Researcher: The target is large ribosomal subunit protein bL9 from Candidatus Vogelbacteria.

Target sequence: MKVILLKNVPRVGERYEIKEVAPGYARNILFRQNLALPVTPENLKKAKTWQAGRERERAGGEELAETAAKKLTGYTLPMLAKASAEGHLFAGLDKNEVVSALTKETGIKLTAEALALAKPIKSLGLHQLSARLTGGREVQFQILVSPEK

Starting minibinder: SSLESEVEEDADRFIDYLFEGMKENGPADPEHILRVYRRQVLRLYKKELGPSFTEEDEEALERVFERFRERVLEEWRRRQ

Predicted complex (target, then binder):
């Protein structure tokens, strides 16, 4: 029996794939749990549209990642932070603050999970960070943390 | 001027952290980093002063930046 997956199903397939499965498994597990749809002319047409949309989203993400990689390589992101006389930040700069500043300065949108930052930045000066982009591409850029007045 | 003195004090406070960062991050272009710093400080004071920011203020900042730039480049050469 052919089914259209609505979610990634371990050992069966990925979301929106068409897979052959045992009819009892389809009826008692996949359909009952809303994990798949039966293949009908209507559902097959929808599945092809969904698959094409997913492929366009994936391809668009890879293009954005390449553009981001070119912009970020060798880039120095300016950030402001309040610091003590000894240069220690009163509040550390975390992944979310870095991502927000990067978008504001460059228009590049990353998730916080893309940044390799184990602990918040806690001092003024120059810091190096890595970002993992879509497709596993890794880039390095710098942050210049300047005193805010 | 008091603006010039304030910016000079901030620059002095920052210089040690700048050099530590440049040493730790491999090959660095001190001219590039100085341009980023200059731009960021100009943006800060233009935002803080708003309409009160004058051409005289900008000229004062430029004098401080030139002195800071000279100090950074001289120290960079000394460490090479």
């Amino acid at each position: 029996m052919k089914v259209i997956l609505l979610k990634n199903v371990p050992r069966v397939g990925e979301r929106y794939e068409i897979k052959e499965v045992a009819p009892g498994y389809a009826r008692n597990i996949l359909f009952r749990q809303n994990l798949a749809l039966p293949v009908t002319p209507e559902n097959l047409k929808k599945a092809k549209t969904w698959q094409a949309g997913r492929e366009r989203e994936r391809a668009g993400g890879e293009e954005l990642a390449e553009t981001a990689a070119k912009k970020l390589t060798g880039y120095t992101l300016p950030m402001l932070a309040k610091a003590s006389a000894e240069g220690h930040l009163f509040a550390g700069l975390d992944k979310n603050e870095v991502v927000s500043a990067l978008t504001k300065e460059t228009g590049i949108k990353l998730t916080a999970e893309a940044l390799a930052l184990a602990k918040p930045i806690k001092s003024l000066g120059l810091h190096q960070l890595s970002a993992r982009l879509t497709g596993g591409r890794e880039v390095q850029f710098q942050i210049l943390v300047s005193p805010e007045k | 001027s008091s603006l010039e003195s304030e910016v000079e004090e901030d620059a002095d406070r920052f210089i040690d952290y700048l050099f530590e960062g440049m040493k730790e991050n491999g090959p660095a272009d001190p001219e590039h980093i100085l341009r980023v710093y200059r731009r960021q400080v100009l943006r800060l004071y233009k935002k803080e002063l708003g309409p009160s920011f004058t051409e005289e203020d900008e000229e004062a900042l430029e004098r401080v930046f030139e002195r800071f730039r000279e100090r950074v480049l001289e120290e960079w050469r000394r460490r090479q």

The structures here are computed rather than measured, so every effect on binding is a prediction.

The first mutant has alanine in place of Arg13 and phenylalanine in place of Tyr17, on the binder's first helix. These hydrogen-bond to the backbone of a target loop, at Ala83 and Glu86 respectively. What happens?

Modeller: Predicted affinity falls. Alanine only grazes the target's Ala85, and phenylalanine stays against the loop but lacks the hydroxyl. Both hydrogen bonds vanish, a plausible cost with little offered in return.

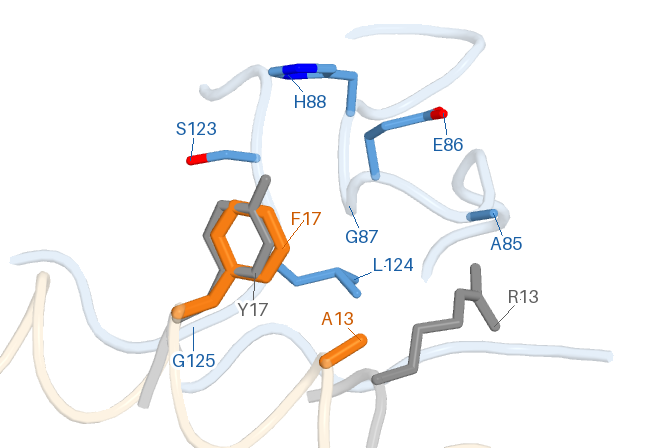
Ala13 and Phe17 near target Ala85, Glu86 and Leu124, with old side chains gray, new ones orange and target residues blue. Each close-up shows one of several predicted models, with close polar atoms joined by dashes; only those that persist from model to model count as bonds in the text.

Researcher: What about histidine in place of Phe14, phenylalanine in place of Tyr17, isoleucine in place of Leu18 and serine in place of Glu48? Phe14 covers the target's Leu124, Gly125, Leu144 and Pro147, Leu18 skims that patch, and Glu48 meets target Lys149.

Modeller: It ranks worse. Histidine keeps only Pro147, serine loses Lys149, and position 17 again loses its hydrogen bond. The more polar ring at 14 probably suits that greasy patch less well.

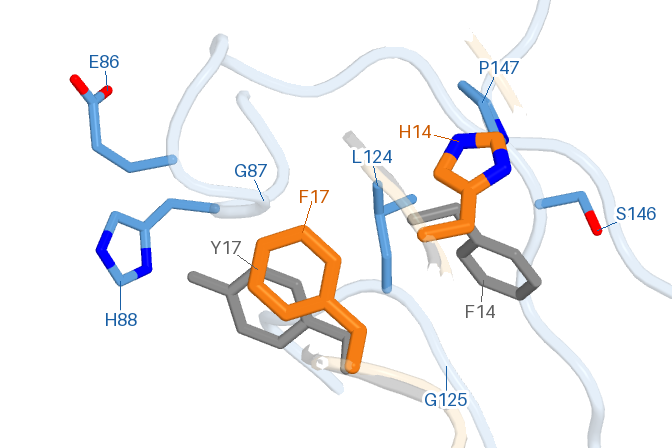
His14 and Phe17 with target Glu86, Leu124 and Pro147.

Researcher: Take leucine in place of each of Arg13, Asn25, Ile33 and Gln40. Asn25 hydrogen-bonds to the backbone of target Leu126 and Gln128. On the second helix, Ile33 touches target Leu126 and Leu144, and Gln40 touches target Pro78 and Leu80.

Modeller: That is a large predicted loss. Every leucine finds contacts, but the hydrogen bonds from 13 and 25 disappear, and Phe14 leaves target Leu124. Added hydrophobic surface evidently isn't enough, though no single mutation can be blamed.

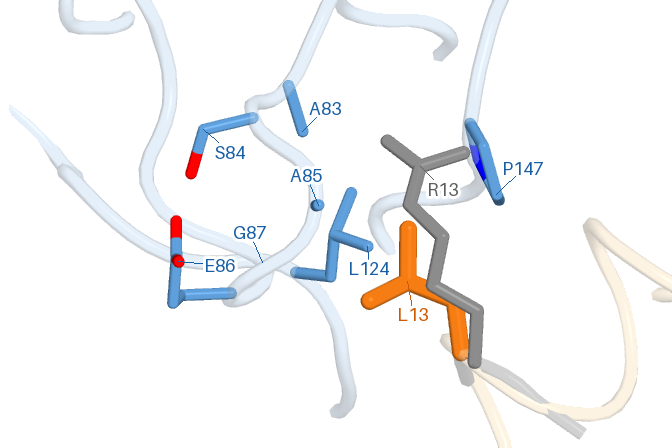
Leu13 beside target Ala85, Glu86, Gly87 and Leu124.

Researcher: And methionine in place of Phe19, which has no lasting target contact, with phenylalanine in place of the hydrogen-bonding Asn25?

Modeller: Computed binding goes up, and this becomes the running best. Phe25 lies along the target's Leu126, His127 and Gln128, while Met19 stays off the interface. A broad ring covering that strand may outweigh the lost hydrogen bonds, although the two mutations aren't separated.

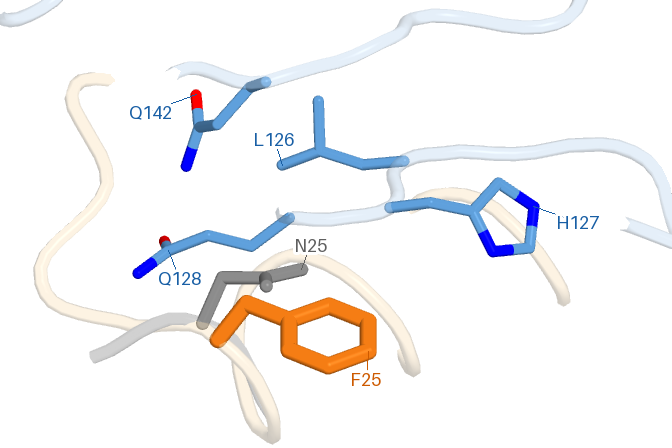
Phe25 against target Leu126, His127 and Gln128.

Researcher: Building on that, consider tyrosine in place of Arg13 and asparagine in place of Arg43. Arg13 now bonds to the backbone of target Ala83 and Ser84, and Arg43 forms a salt bridge with target Glu105.

Modeller: The mutant ranks far worse, with no reliable binding arrangement to inspect. Asparagine is short and neutral, so losing the salt bridge is one candidate cause.

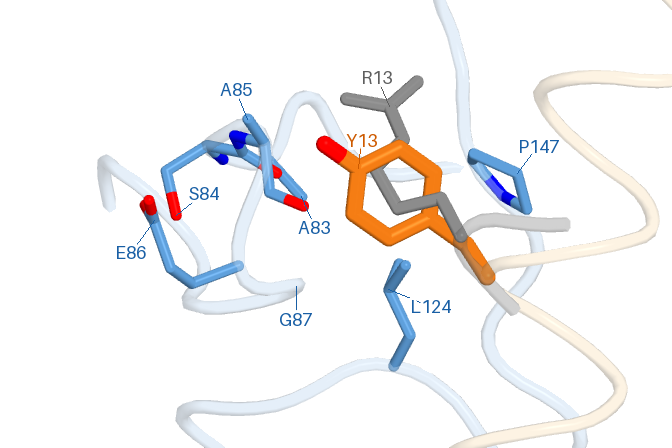
Tyr13 overlaid on the earlier pose, near target Ala83, Ser84 and Ala85.

Researcher: How about threonine in place of Arg13, serine in place of Phe14, isoleucine in place of Tyr17 and phenylalanine in place of Gln40? The first three face the target's loops, and Gln40 rests against target Pro78 and Leu80.

Modeller: Predicted affinity falls sharply, and the binder's placement becomes uncertain. Shrinking three neighbouring side chains probably strips away much of the first helix's contact surface.

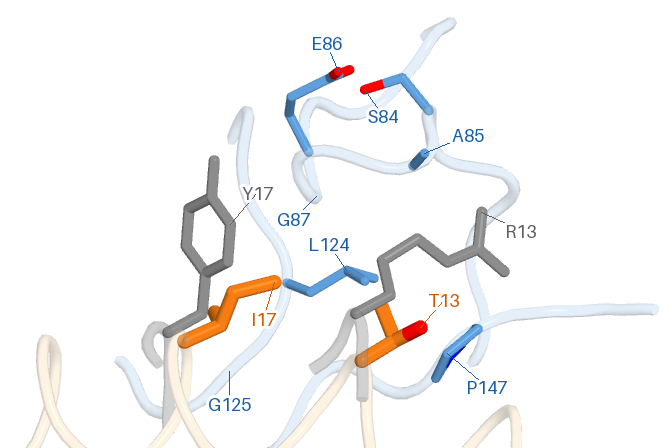
Thr13 and Ile17 near target Ala85, Glu86 and Leu124.

Researcher: Suppose we have valine in place of Leu18, methionine in place of Phe25, tyrosine in place of Arg43 and glutamine in place of Tyr45. Leu18 brushes the target, Phe25 covers its strand, Arg43 pairs with its Glu105, and Tyr45 makes no regular contact.

Modeller: It is predicted to bind much more weakly. Methionine still covers the strand and adds target Gln142, but Tyr43 finds no partner and Arg13 loses its backbone bonds. Those polar losses look the likelier explanation.

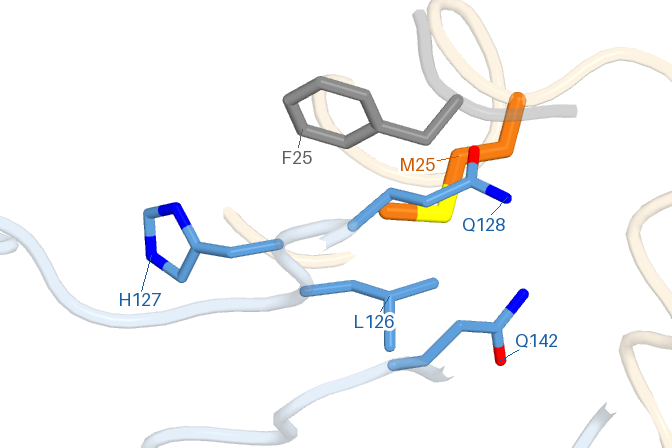
Met25 with target Leu126, His127, Gln128 and Gln142.

Researcher: Next is aspartate in place of Arg13, alanine in place of Val36, phenylalanine in place of Tyr37 and phenylalanine in place of Gln40. Besides the contacts of 13 and 40, that involves Val36 against target Thr76, Pro78 and Leu144, and Tyr37 against target Ser146.

Modeller: A large predicted loss, without a trustworthy pose. Alanine could leave a gap against the target's strands while phenylalanine at 40 crowds them, but that is inference from size alone.

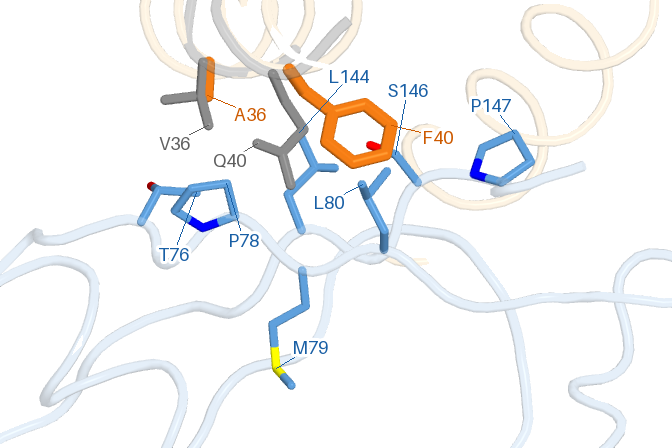
Ala36 and Phe40 superimposed on the earlier pose, near target Thr76, Pro78 and Leu80.

Researcher: What of leucine in place of Asp10, isoleucine in place of Met22, leucine in place of Ile33 and alanine in place of Val64? Asp10 touches target Pro147, Met22 grazes target Leu126, Ile33 meets both target Leu126 and Leu144, and Val64 is off the interface, on the third helix.

Modeller: This ranks better, and all four carry forward. Leu10 meets Pro147, Leu33 keeps only Leu126, and the other two change little in their contacts. Leucine may suit proline's nonpolar ring better than aspartate does, and it removes a negative charge near target Glu148, but the credit belongs to the set.

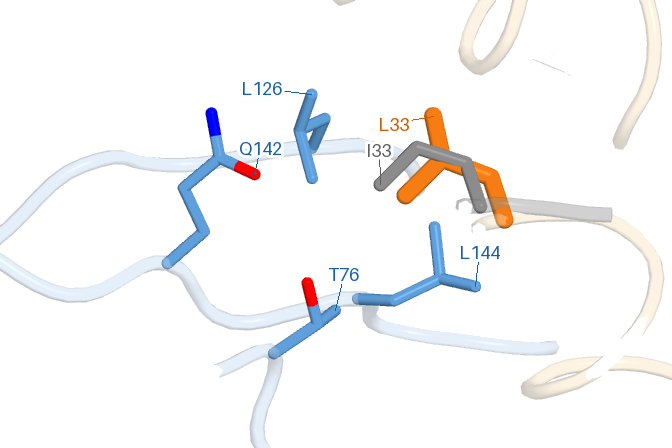
Leu33 near target Thr76, Leu126 and Leu144.

Researcher: Then glutamate in place of Arg13, proline in place of Tyr17, valine in place of Pro27 and arginine in place of Glu59? Arg13 and Tyr17 still hydrogen-bond to the target loop, while Pro27, in a binder loop, and Glu59, on the third helix, stay clear of the target.

Modeller: It is a predicted gain and the new running best. Glu13 touches target Ala85, Pro17 touches target Leu124, and Val27 brushes target Leu126. Both hydrogen bonds are gone, and proline usually strains a helix, so the contacts don't explain the result. Those bonds are dispensable in this combination, which tempers the reading of earlier losses.

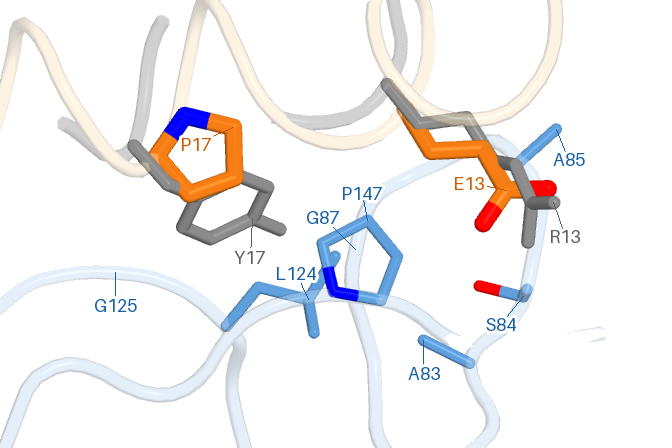
Glu13 and Pro17 near target Ala85 and Leu124.

Researcher: From there, take isoleucine in place of Leu10, tryptophan in place of Phe14, tyrosine in place of Val36 and phenylalanine in place of Gln40. The first two old residues share target Pro147, and the other two share target Pro78.

Modeller: Computed binding goes down steeply. Trp14 and Phe40 touch more of the target, but Tyr36 leaves Pro78 and Leu144, Ile10 loses target Glu148, and His32 loses its hydrogen bond to target Thr76. The larger rings may prevent the helices from seating properly.

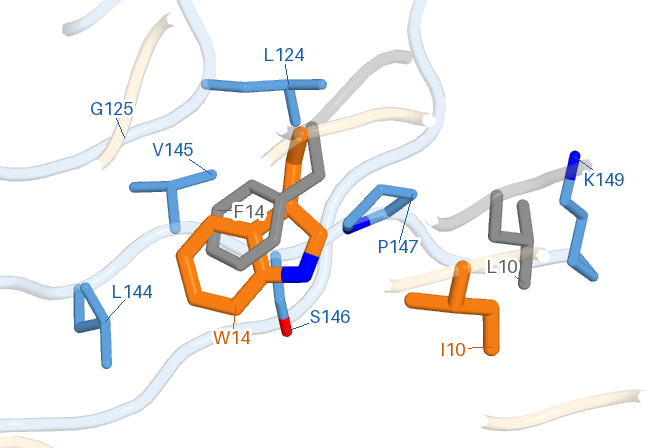
Ile10 and Trp14 with target Leu124, Leu144 and Pro147.

Researcher: What about phenylalanine in place of Leu10, which lies against target Pro147 and Glu148, and leucine in place of His32, the partner of target Thr76?

Modeller: That ranks far worse, and no dependable pose emerges. Leucine's side chain cannot hydrogen-bond to threonine, and the ring at 10 may fit poorly. Either could matter.

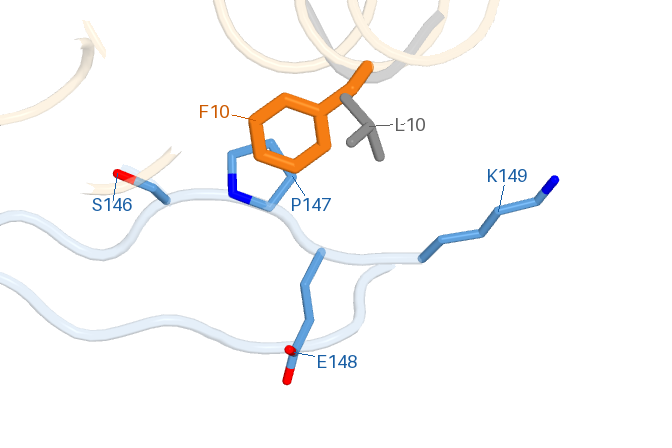
Phe10 placed on the earlier pose, beside target Pro147 and Glu148.

Researcher: Consider methionine in place of Leu10, valine in place of Phe14, glutamate in place of Leu18 and phenylalanine in place of Val36. Leu10 and Phe14 meet target Pro147, Leu18 skims target Leu144, and Val36 sits against target Thr76, Pro78 and Leu144.

Modeller: Predicted affinity falls a long way, and the binder shifts. Met10 loses contact, Val14 hardly reaches the target, Glu18 brings a charge against Leu144, and Phe36 moves toward target Leu80 and Glu105. Less bulk at 14 and more at 36 plausibly unbalance the fit.

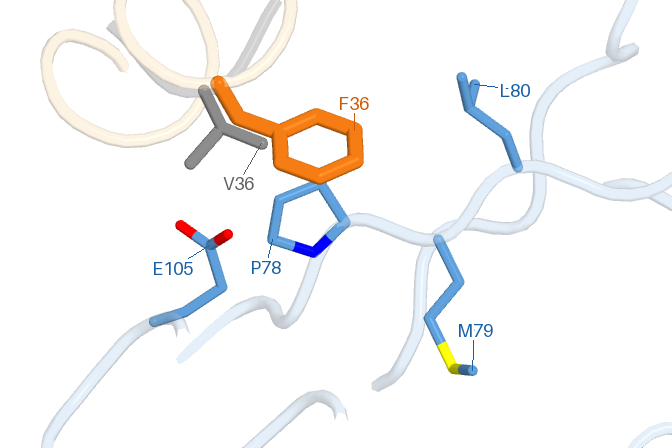
Phe36 near target Pro78, Leu80 and Glu105, with the old binder overlaid on the new pose.

Researcher: And glutamine in place of both Phe14 and Arg43? Phe14 covers target Leu144, Ser146 and Pro147, and Arg43 pairs with target Glu105.

Modeller: The result is a predicted loss. Gln14 hydrogen-bonds to Ser146 and the backbone of target Gly125 and Val145, but Gln43 contacts nothing consistently. The new bonds apparently don't repay the lost ring and salt bridge together.

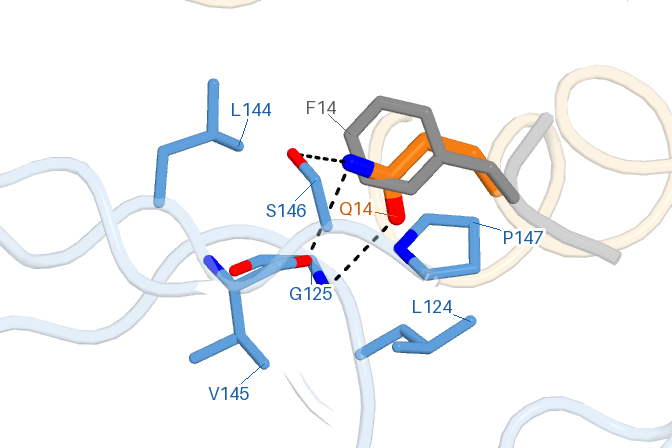
Gln14 among target Gly125, Val145, Ser146 and Pro147.

Researcher: How does leucine in place of Gly21 fare, along with histidine in place of Arg43? Gly21 just touches target Leu126, and Arg43 holds its salt bridge.

Modeller: It is predicted to bind far more weakly, with its position unresolved. Leucine may need room that glycine doesn't, and histidine, shorter and mostly neutral, is probably a poor partner for Glu105.

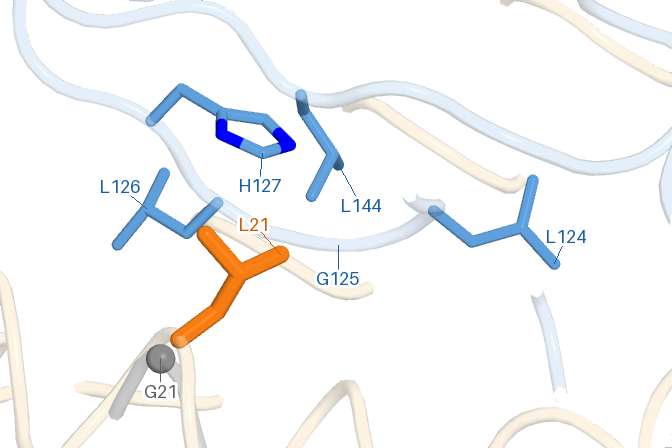
Leu21 laid over the earlier pose, near target Gly125 and Leu126.

Researcher: Take glycine in place of Leu10, leucine in place of Glu13, isoleucine in place of Tyr37 and isoleucine in place of Leu44. The old residues touch the target's Pro147, Ala85, Ser146 and Leu80 respectively.

Modeller: Computed binding goes down. Leu13 adds target Leu124, Ile37 moves to target Leu144, and Ile44 trades target Glu148 for Lys149. Gly10 scarcely reaches Pro147, and the binder's Glu6 loses its close contact with Lys149. Glycine may loosen this end of the helix.

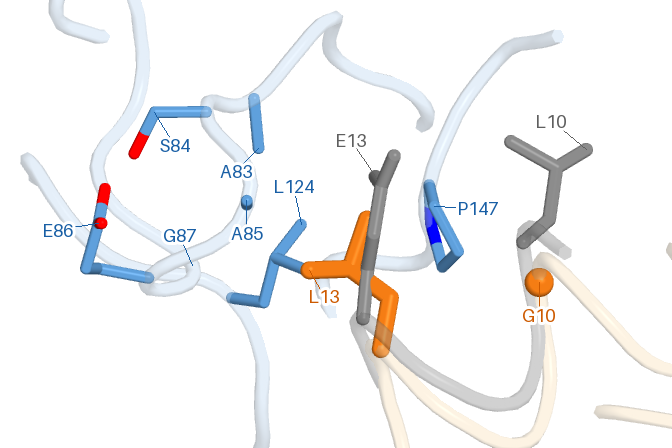
Gly10 and Leu13 with target Ala85, Leu124 and Pro147.

Researcher: What about asparagine in place of His32 and arginine in place of Leu33? His32 bonds to target Thr76, and Leu33 leans on target Leu126.

Modeller: The predicted loss is large, and there is no credible pose. Asparagine may not reproduce histidine's reach, and arginine would put a charge against a hydrophobic surface.

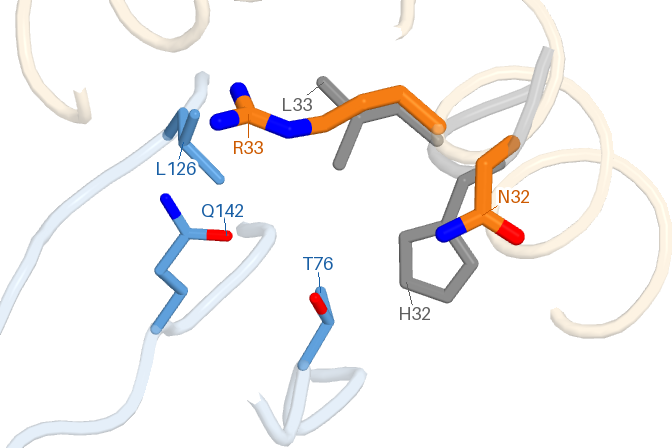
Asn32 and Arg33 set on the earlier pose, near target Thr76 and Leu126.

Researcher: Now phenylalanine in place of Glu6, isoleucine in place of Leu10, serine in place of Glu13 and isoleucine in place of Leu33. Glu6 forms a salt bridge with target Lys149, and the others touch the target's Pro147, Ala85 and Leu126 respectively.

Modeller: This ranks worse. Ser13 keeps Ala85 and Ile33 regains target Leu144, but Ile10 loses target Glu148. Phe6 touches Lys149 without pairing with its charge, which may be part of the cost.

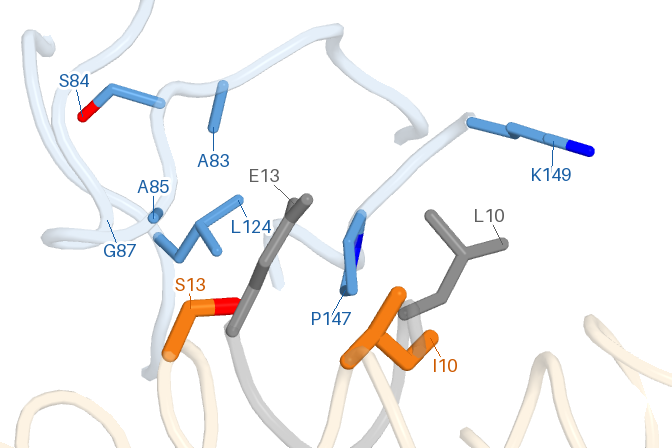
Ile10 and Ser13 near target Ala85, Pro147 and Lys149.

Researcher: And methionine in place of both Leu18 and Leu44? Leu18 skims target Gly125 and Leu144, while Leu44 touches target Leu80 and Glu148.

Modeller: Predicted affinity is about unchanged, so the running best stays. Met18 settles against Leu144, and Met44 keeps the same partners. A flexible hydrophobic side chain seems to do much the same job here.

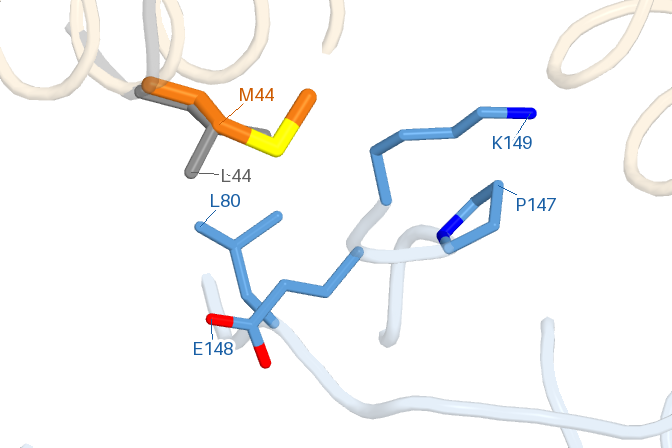
Met44 beside target Leu80 and Glu148.

Researcher: Which design comes out best overall?

Modeller: The one with Leu10, Glu13, Pro17, Met19, Ile22, Phe25, Val27, Leu33, Arg59 and Ala64. It ranks far better than the start, with a confidently predicted interface.

Final sequence: SSLESEVEELADEFIDPLMEGIKEFGVADPEHLLRVYRRQVLRLYKKELGPSFTEEDERALERAFERFRERVLEEWRRRQ

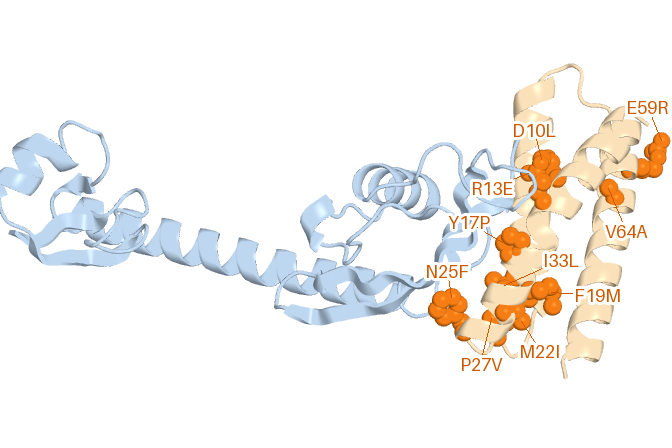
The final complex, with the target pale blue, the binder pale orange and side chains that differ from the start as orange spheres.

Researcher: What does this target want from a binder?

Modeller: The predictions favor well-fitted nonpolar side chains over its strands and adjoining loops. That means leucine at binder position 10 and phenylalanine at 14 around target Pro147, phenylalanine at 25 and leucine or isoleucine at 33 around target Leu126, a compact valine at 36, and leucine or methionine at 44 against target Leu80. They also favor keeping polar partners: Glu6 for target Lys149, His32 for target Thr76, Gln40 beside target Pro78, and Arg43 for target Glu105. Hydrogen bonds from 13 and 17 can be given up in the right combination.

The predictions argue against large rings at 36 or 40, a charge at 33, and replacing Phe14, His32 or Arg43. Extra contacts alone don't ensure a predicted gain. Since every mutant combines mutations, these preferences remain inferences about individual positions.